# A minibinder against a Ralstonia surface-adhesin E family protein

The binder covered a largely nonpolar surface of its target, a surface-adhesin E family protein from Ralstonia, spanning short helices, neighboring strands and a proline-rich loop.

Target sequence: MGPVIYSTRNKKRGGGMKRGLWLLAVIAWQAANASPPVWIYLTDVPNAKRSVDIANIVSRGVTRDVWLRDDPEIPAGLFDLARTWIYPNPNDIDYELTLVRFDCEARVAYTLSVLLYSKGQVVRSVEYGNQASPIPVVPGSVGDTTYGVVCRPPAVAPKKRARVAPV

Starting binder, 84 residues: VDFSELSDEQLELMEKLYDEYLKATKKKLKELKKELKKSKDKKEKKEIKEFIKIIEEIIEFMEENPEEFFYYFDFPPPPKELRE

Co-folded model of the target and the binder:
């Protein structure tokens, strides 16, 4: 399934049926190394729906790195500044992934990376790295909603996981 | 949005971020207007005009509704070439 999707162009035959076994090995290797996201809807933002991937949160002490996904409803929202700054055709974007680091003790967030997708392909990426500025998590803001899901310990977890739809 | 729970340092940082974001957005607008003047392709000019309209609406919103900007606060920072 997967390798047919992304690369095994049906080139001229170079050998016999043994090449099929090699392709199956590549599929198995990639499936073993992938962690499928589990997108939980958080909230609407202007002209988009925002979700968080709870399956791939990386914790290091008081910090947690998490991917956010914005699915534009159309046209691309007035408040999606990333698209307006880094890609000249914001209405061509199917969705955006943003890697955010939360400092759960200090209540600040850092945008580390932004990926813009069109038709299943990354058409633009920006890595902020050490240029990421701390942004306070403002009580009552959209960021505060994300903070509450990401920074809450599992023993005090809200009931939001019970609403995760199967996909 | 509840600003009363923020420290003076947090409020100062937010004001600085607001000023930086607005300045960067205005700089992008200037760049797009220059690109529009240089363009000779009808399709490209149409796309630049649409983008200019979006940027102008964002600027208008930020200046008229600063509290709403902070409600959506997790905007990514402007890239370095748009910052001074």

The target's L81, T84 and W85 lay on the helical side of this surface, and P134 to P139 ran along the loop. All structures and changes in binding described here were computed, not measured. Each mutant was built on, and compared with, the best design so far, called the working design.

## 1. Positions 10, 58 and 69

With Q to A at position 10, I to Q at position 58 and F to Y at position 69, binding was expected to decrease. Binder I58 and F69 had both rested on target L81, so added polarity may have suited that patch poorly. The mutant could not be placed reliably, however, leaving the cause uncertain. It was dropped.

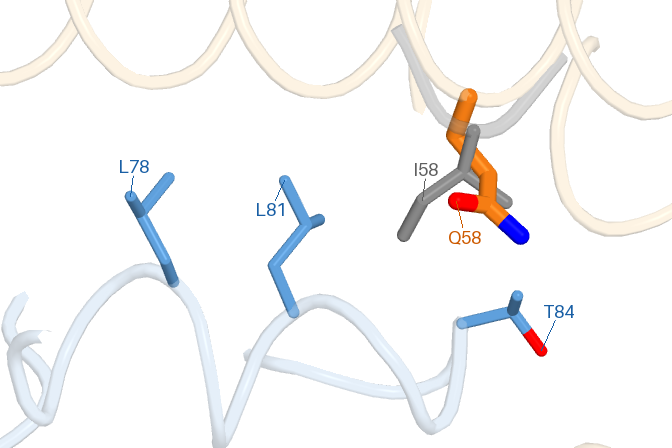
I to Q at position 58 near target L78, L81 and T84, with the old side chain gray, the new one orange and target residues blue. In every panel, a dashed line is a polar contact in that particular model; a bond that most other predictions lack is treated as absent in the text.

## 2. Position 51

Once F to H at position 51 was introduced, the predicted interaction strengthened. In the binder's second helix, phenylalanine had lain against target T84, P88 and P90. Histidine kept the proline contacts and hydrogen-bonded to the backbone of T84 and P88, which probably explained the gain. This became the working design.

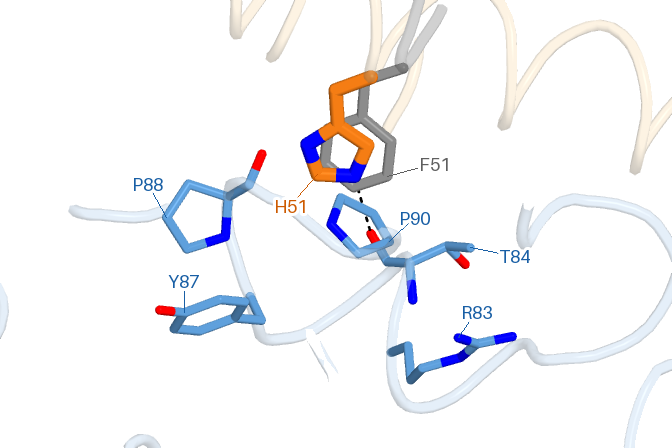
F to H at position 51, with target T84, P88 and P90.

## 3. Position 47

Predicted affinity improved after E to R at position 47. Glutamate had only grazed target N89, whereas arginine packed against it, perhaps through its longer reach from the second helix. Binder F69 also regained contact with target L81. The mutation was kept.

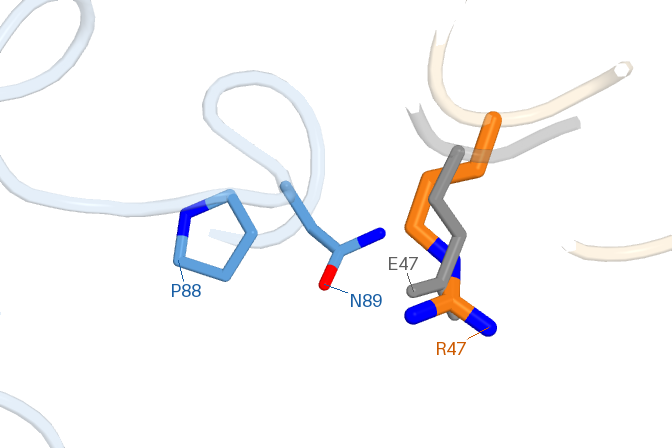
E to R at position 47, with target P88 and N89.

## 4. Positions 54 and 77

With I to Q at position 54 and P to Q at position 77, binding was expected to increase. Binder Q54 traded packing on target P90 for a hydrogen bond to N91. In the binder's tail loop, Q77 retained proline's backbone bond to target Y128, packed on T111 and A132, and hydrogen-bonded to the S133 backbone. Both were carried forward, their separate contributions unresolved.

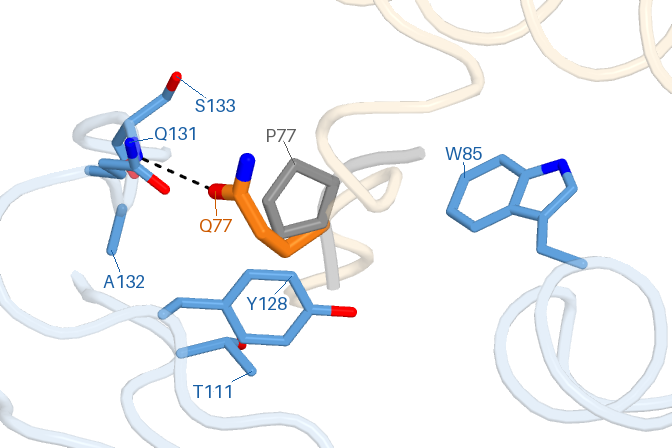
P to Q at position 77, with target T111, Y128, A132 and S133.

## 5. Positions 73 and 75

Once F to M at position 73 and F to Q at position 75 were introduced, the modelled interaction stayed about the same. Binder F75 had occupied a hydrophobic pocket including target V100, F102 and A109. Q75 lay against L81 instead, while M73 picked up target I135. New contacts may have offset the vacated pocket. Neither mutation was kept.

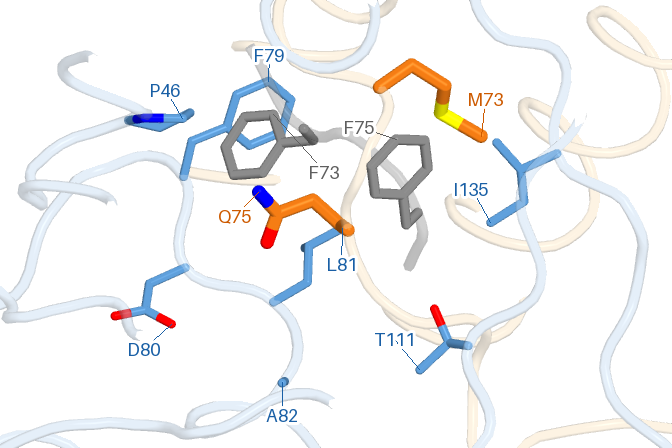
F to Q at position 75 and F to M at position 73, with target L81, T111 and I135.

## 6. Position 24

Predicted affinity fell sharply after A to W at position 24. Both residues touched target W85 from the binder's first helix, but contacts from binder L17 to target I135 and binder V1 to target S141 disappeared. The bulky ring may have shifted the helix. Alanine stayed.

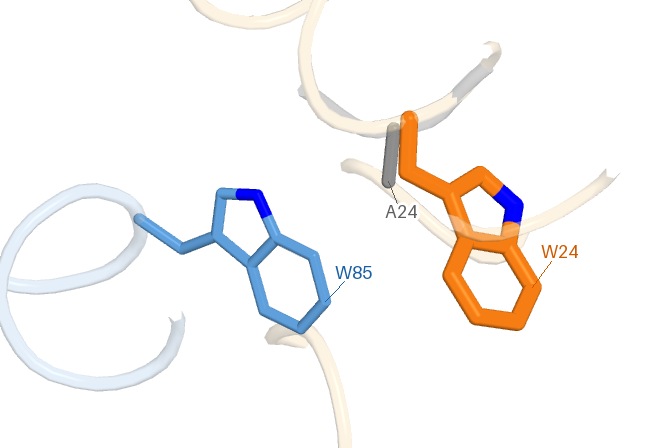
A to W at position 24, with target W85.

## 7. Position 77

With Q to V at position 77, binding was expected to decrease greatly. Valine held on to target Y128 but lost the contacts with T111, A132 and S133, and binder F75 lost its backbone bond to target T111. A short, nonpolar branch apparently could not replace glutamine's reach and amide. Glutamine remained.

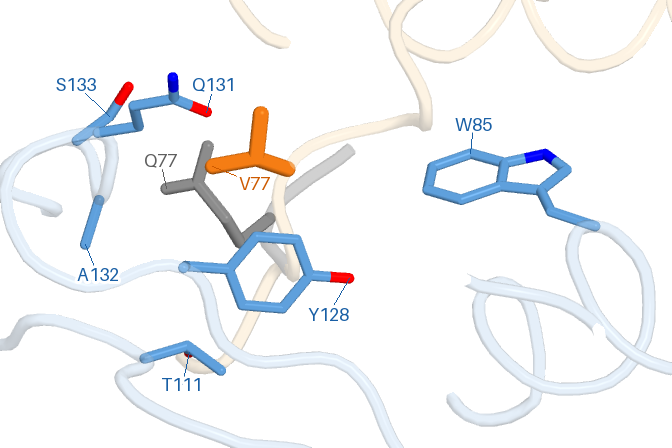
Q to V at position 77, with target T111, Y128, A132 and S133.

## 8. Positions 14, 54 and 76

Once M to L at position 14, Q to M at position 54 and P to L at position 76 were introduced, the predicted interaction hardly changed. Both leucines kept their predecessors' partners. Binder M54 exchanged the bond to target N91 for packing on G77 and P90, suggesting that the bond was replaceable. The working design stood.

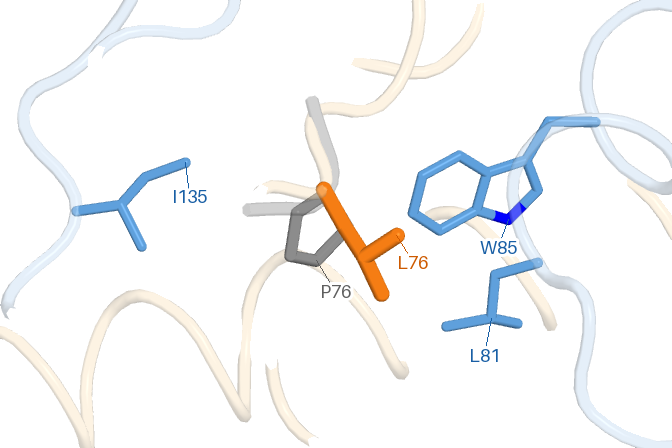
P to L at position 76, with target L81, W85 and I135.

## 9. Position 17

Predicted affinity dropped after L to F at position 17. The first-helix leucine had touched target I135, and phenylalanine reached P136 too, while binder F61 lost target L78. These contacts did not clearly explain the decline, though the ring may have been too bulky. It was discarded.

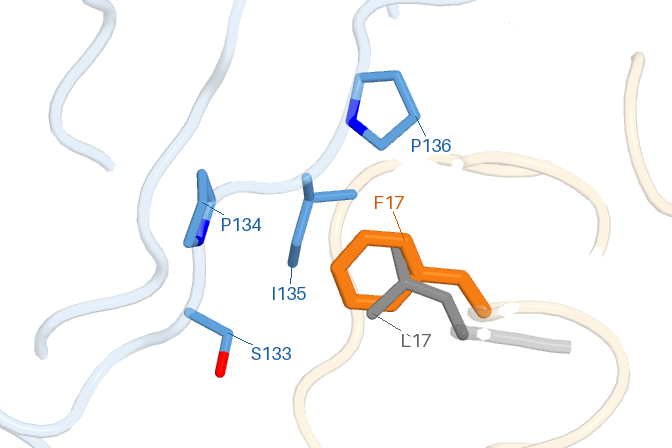
L to F at position 17, with target P134, I135 and P136.

## 10. Positions 6 and 14

With L to M at position 6 and M to L at position 14, binding was expected to increase. Near the binder's N terminus, L6 had touched only target P139, whereas flexible M6 also covered P136 and V138. Binder L14 preserved contact with target P136 and V138. Broader coverage of this nonpolar loop plausibly helped, and the pair joined the working design.

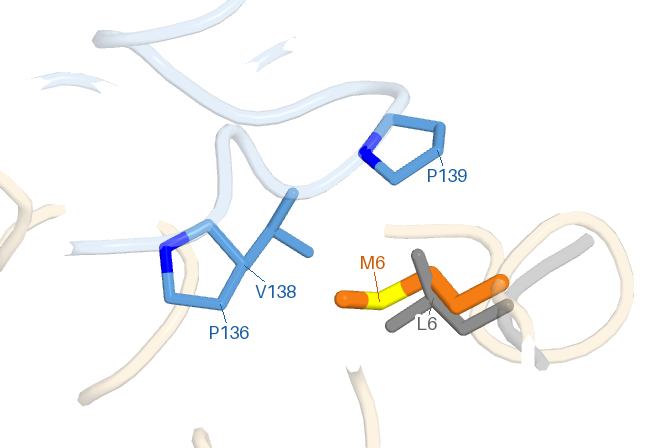
L to M at position 6, with target P136, V138 and P139.

## 11. Positions 73, 75 and 82

Once F to L at position 73, F to L at position 75 and L to E at position 82 were introduced, the predicted interaction weakened greatly. Binder L73 gained target I135, but L75 left the pocket and E82 lost leucine's contact with target W85. Since mutant 5 had tolerated an empty pocket, that loss alone might not explain the fall. None was kept.

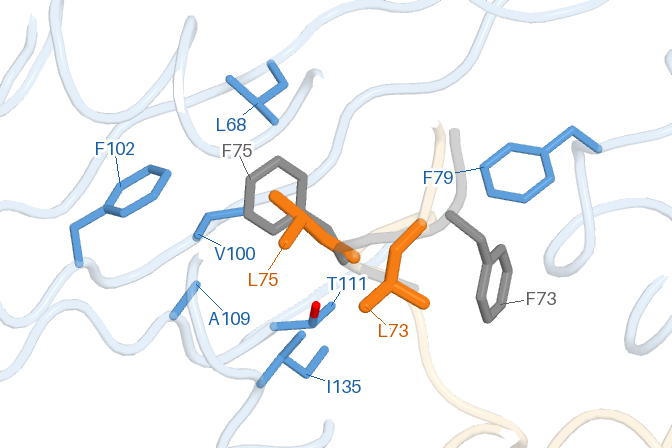
F to L at positions 75 and 73, with target V100, F102, A109 and I135.

## 12. Position 70

Predicted affinity was essentially unchanged after F to Y at position 70. In the binder's third helix, either ring only brushed target V138 and S141, so the hydroxyl seemingly had little to engage. Phenylalanine was retained.

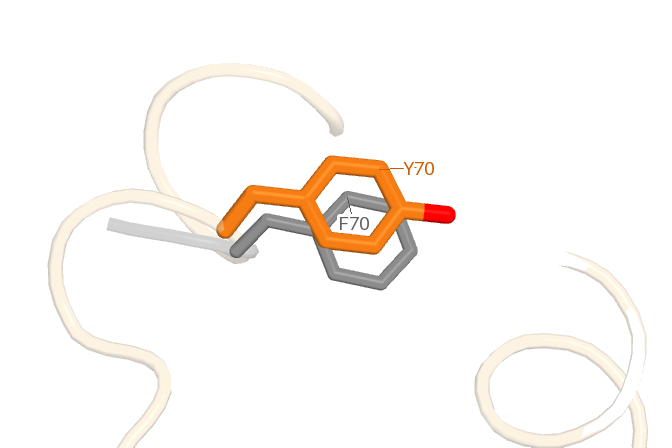
F to Y at position 70, with no target residue near enough to be drawn.

## 13. Position 24

With A to G at position 24, binding was expected to decrease. Both residues made only marginal contact with target W85 here, while binder F75 lost target L68 and V100. Glycine may have loosened the helix, whereas tryptophan had perhaps crowded it. The working design kept alanine.

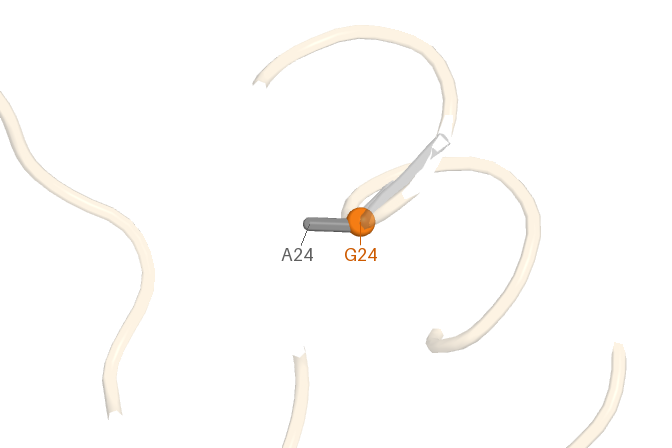
A to G at position 24, with no target residue within drawing range.

## 14. Positions 17, 21 and 80

Once L to N at position 17, Y to Q at position 21 and K to P at position 80 were introduced, the predicted interaction strengthened. Binder N17 still touched target I135 and added a hydrogen bond to the P134 backbone. Q21 stayed against target W85, and position 80 remained peripheral. Binder F73 also settled on target F79 and D80. The mutations were adopted together, with none individually credited.

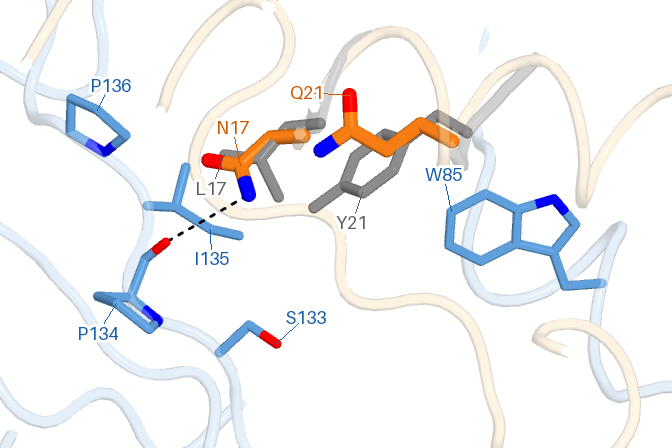
L to N at position 17 and Y to Q at position 21, with target W85, P134 and I135.

## 15. Positions 25, 54 and 73

Predicted affinity held roughly steady after T to S at position 25, Q to I at position 54 and F to M at position 73. Serine's hydroxyl preserved the bond to target W85, and isoleucine swapped N91 for P90. Methionine gave up target F79, D80 and L81, but binder Y72 reached F79, possibly compensating. The working design was left alone.

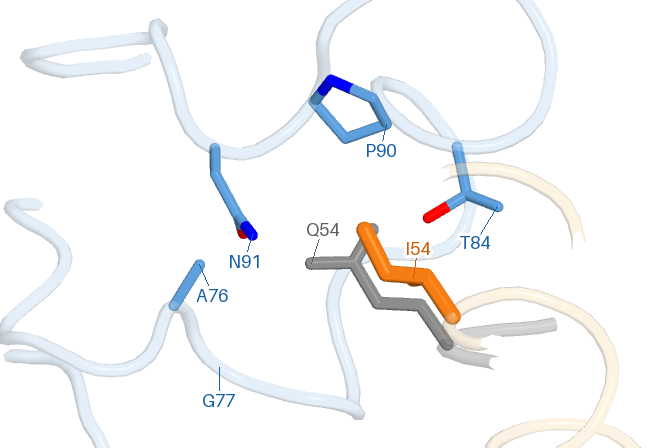
Q to I at position 54, with target P90 and N91.

## 16. Position 71

With Y to S at position 71, binding was expected to stay about level. This third-helix residue lost its packing on target G140, S141 and V142 but kept its backbone-to-backbone bond with V142. The main chain seemed to matter more than the ring. Serine was not adopted.

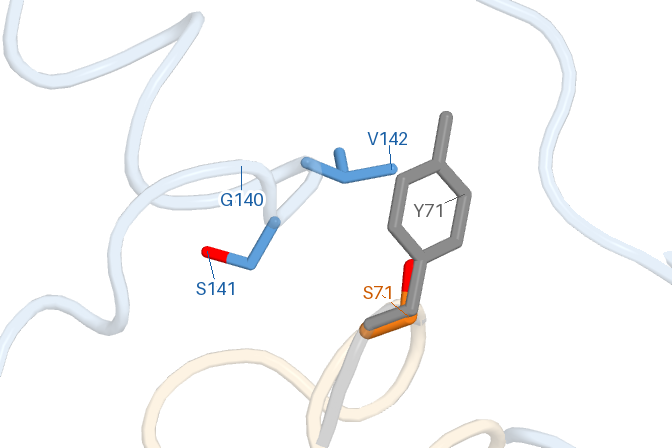
Y to S at position 71, with target G140, S141 and V142.

## 17. Positions 47 and 58

Once R to L at position 47 and I to R at position 58 were introduced, the predicted interaction weakened. Leucine lost arginine's packing on target P88 and N89 and its bond to the P88 backbone. Binder R58 bonded to the backbone of target L78 but lost T84 and brought charge beside nonpolar L81. Either could have hurt, and both were dropped.

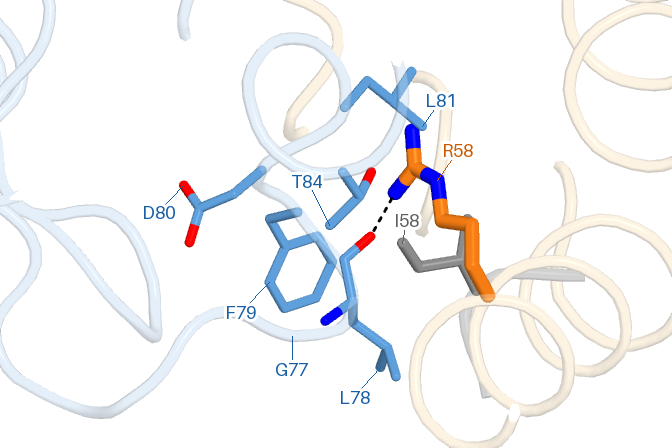
I to R at position 58, with target L78, L81 and T84.

## 18. Position 10

Predicted affinity barely moved after Q to N at position 10. Both amides hydrogen-bonded from the first helix to the backbone of target A106, so either length appeared adequate. Asparagine also touched target P136, without evident benefit. Glutamine stayed.

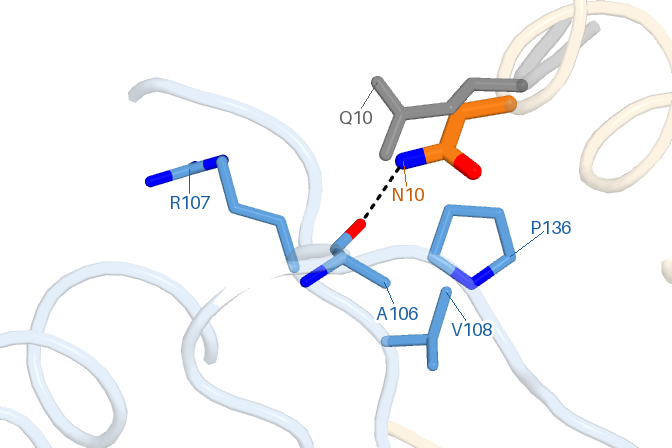
Q to N at position 10, with target A106 and P136.

## What the predictions favor

Mutant 14 was the best design overall, carrying the mutations from mutants 2, 3, 4 and 10 as well as its own. It had a confidently modelled interface and was predicted to bind far better than the starting binder.

Final binder: VDFSEMSDEQLELLEKNYDEQLKATKKKLKELKKELKKSKDKKEKKRIKEHIKQIEEIIEFMEENPEEFFYYFDFPQPPPELRE

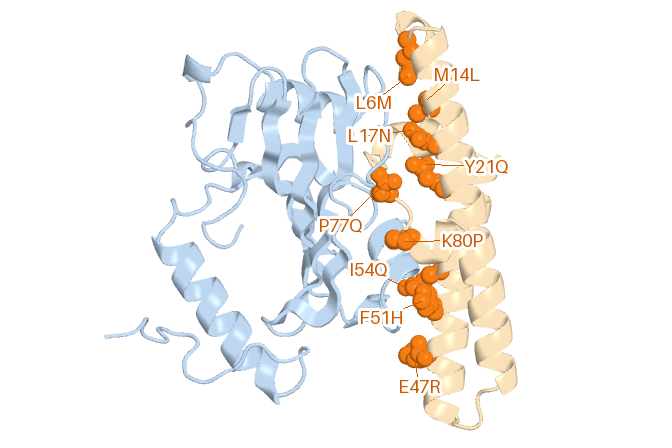
The whole final complex, with the target pale blue, the binder pale orange and side chains that differ from the start as orange spheres.

The predictions favored nonpolar packing bordered by side chains that hydrogen-bond to the target's backbone. The clearest evidence came from single mutations: H51 beside target T84 and P88, R47 beside P88 and N89, and Q77 reaching S133. Binder N17 fitted the same pattern, although it arrived with other changes.

In the favored design, binder M6 and L14 covered target P136 and V138, I58 and F69 met target L81, and F75 filled the pocket at target V100, F102 and A109, though one mutant managed without it. Target W85 was surrounded by binder residues including A24, T25, P78, P79 and L82. Positions 10, 54, 70 and 71 tolerated the alternatives tried.

The predictions argued against tryptophan or glycine at binder position 24, phenylalanine at 17 and valine at 77. Less certainly, since these came only in combinations, they discouraged polar or charged residues at 58, leucine at 47, and replacing F75 and L82 together.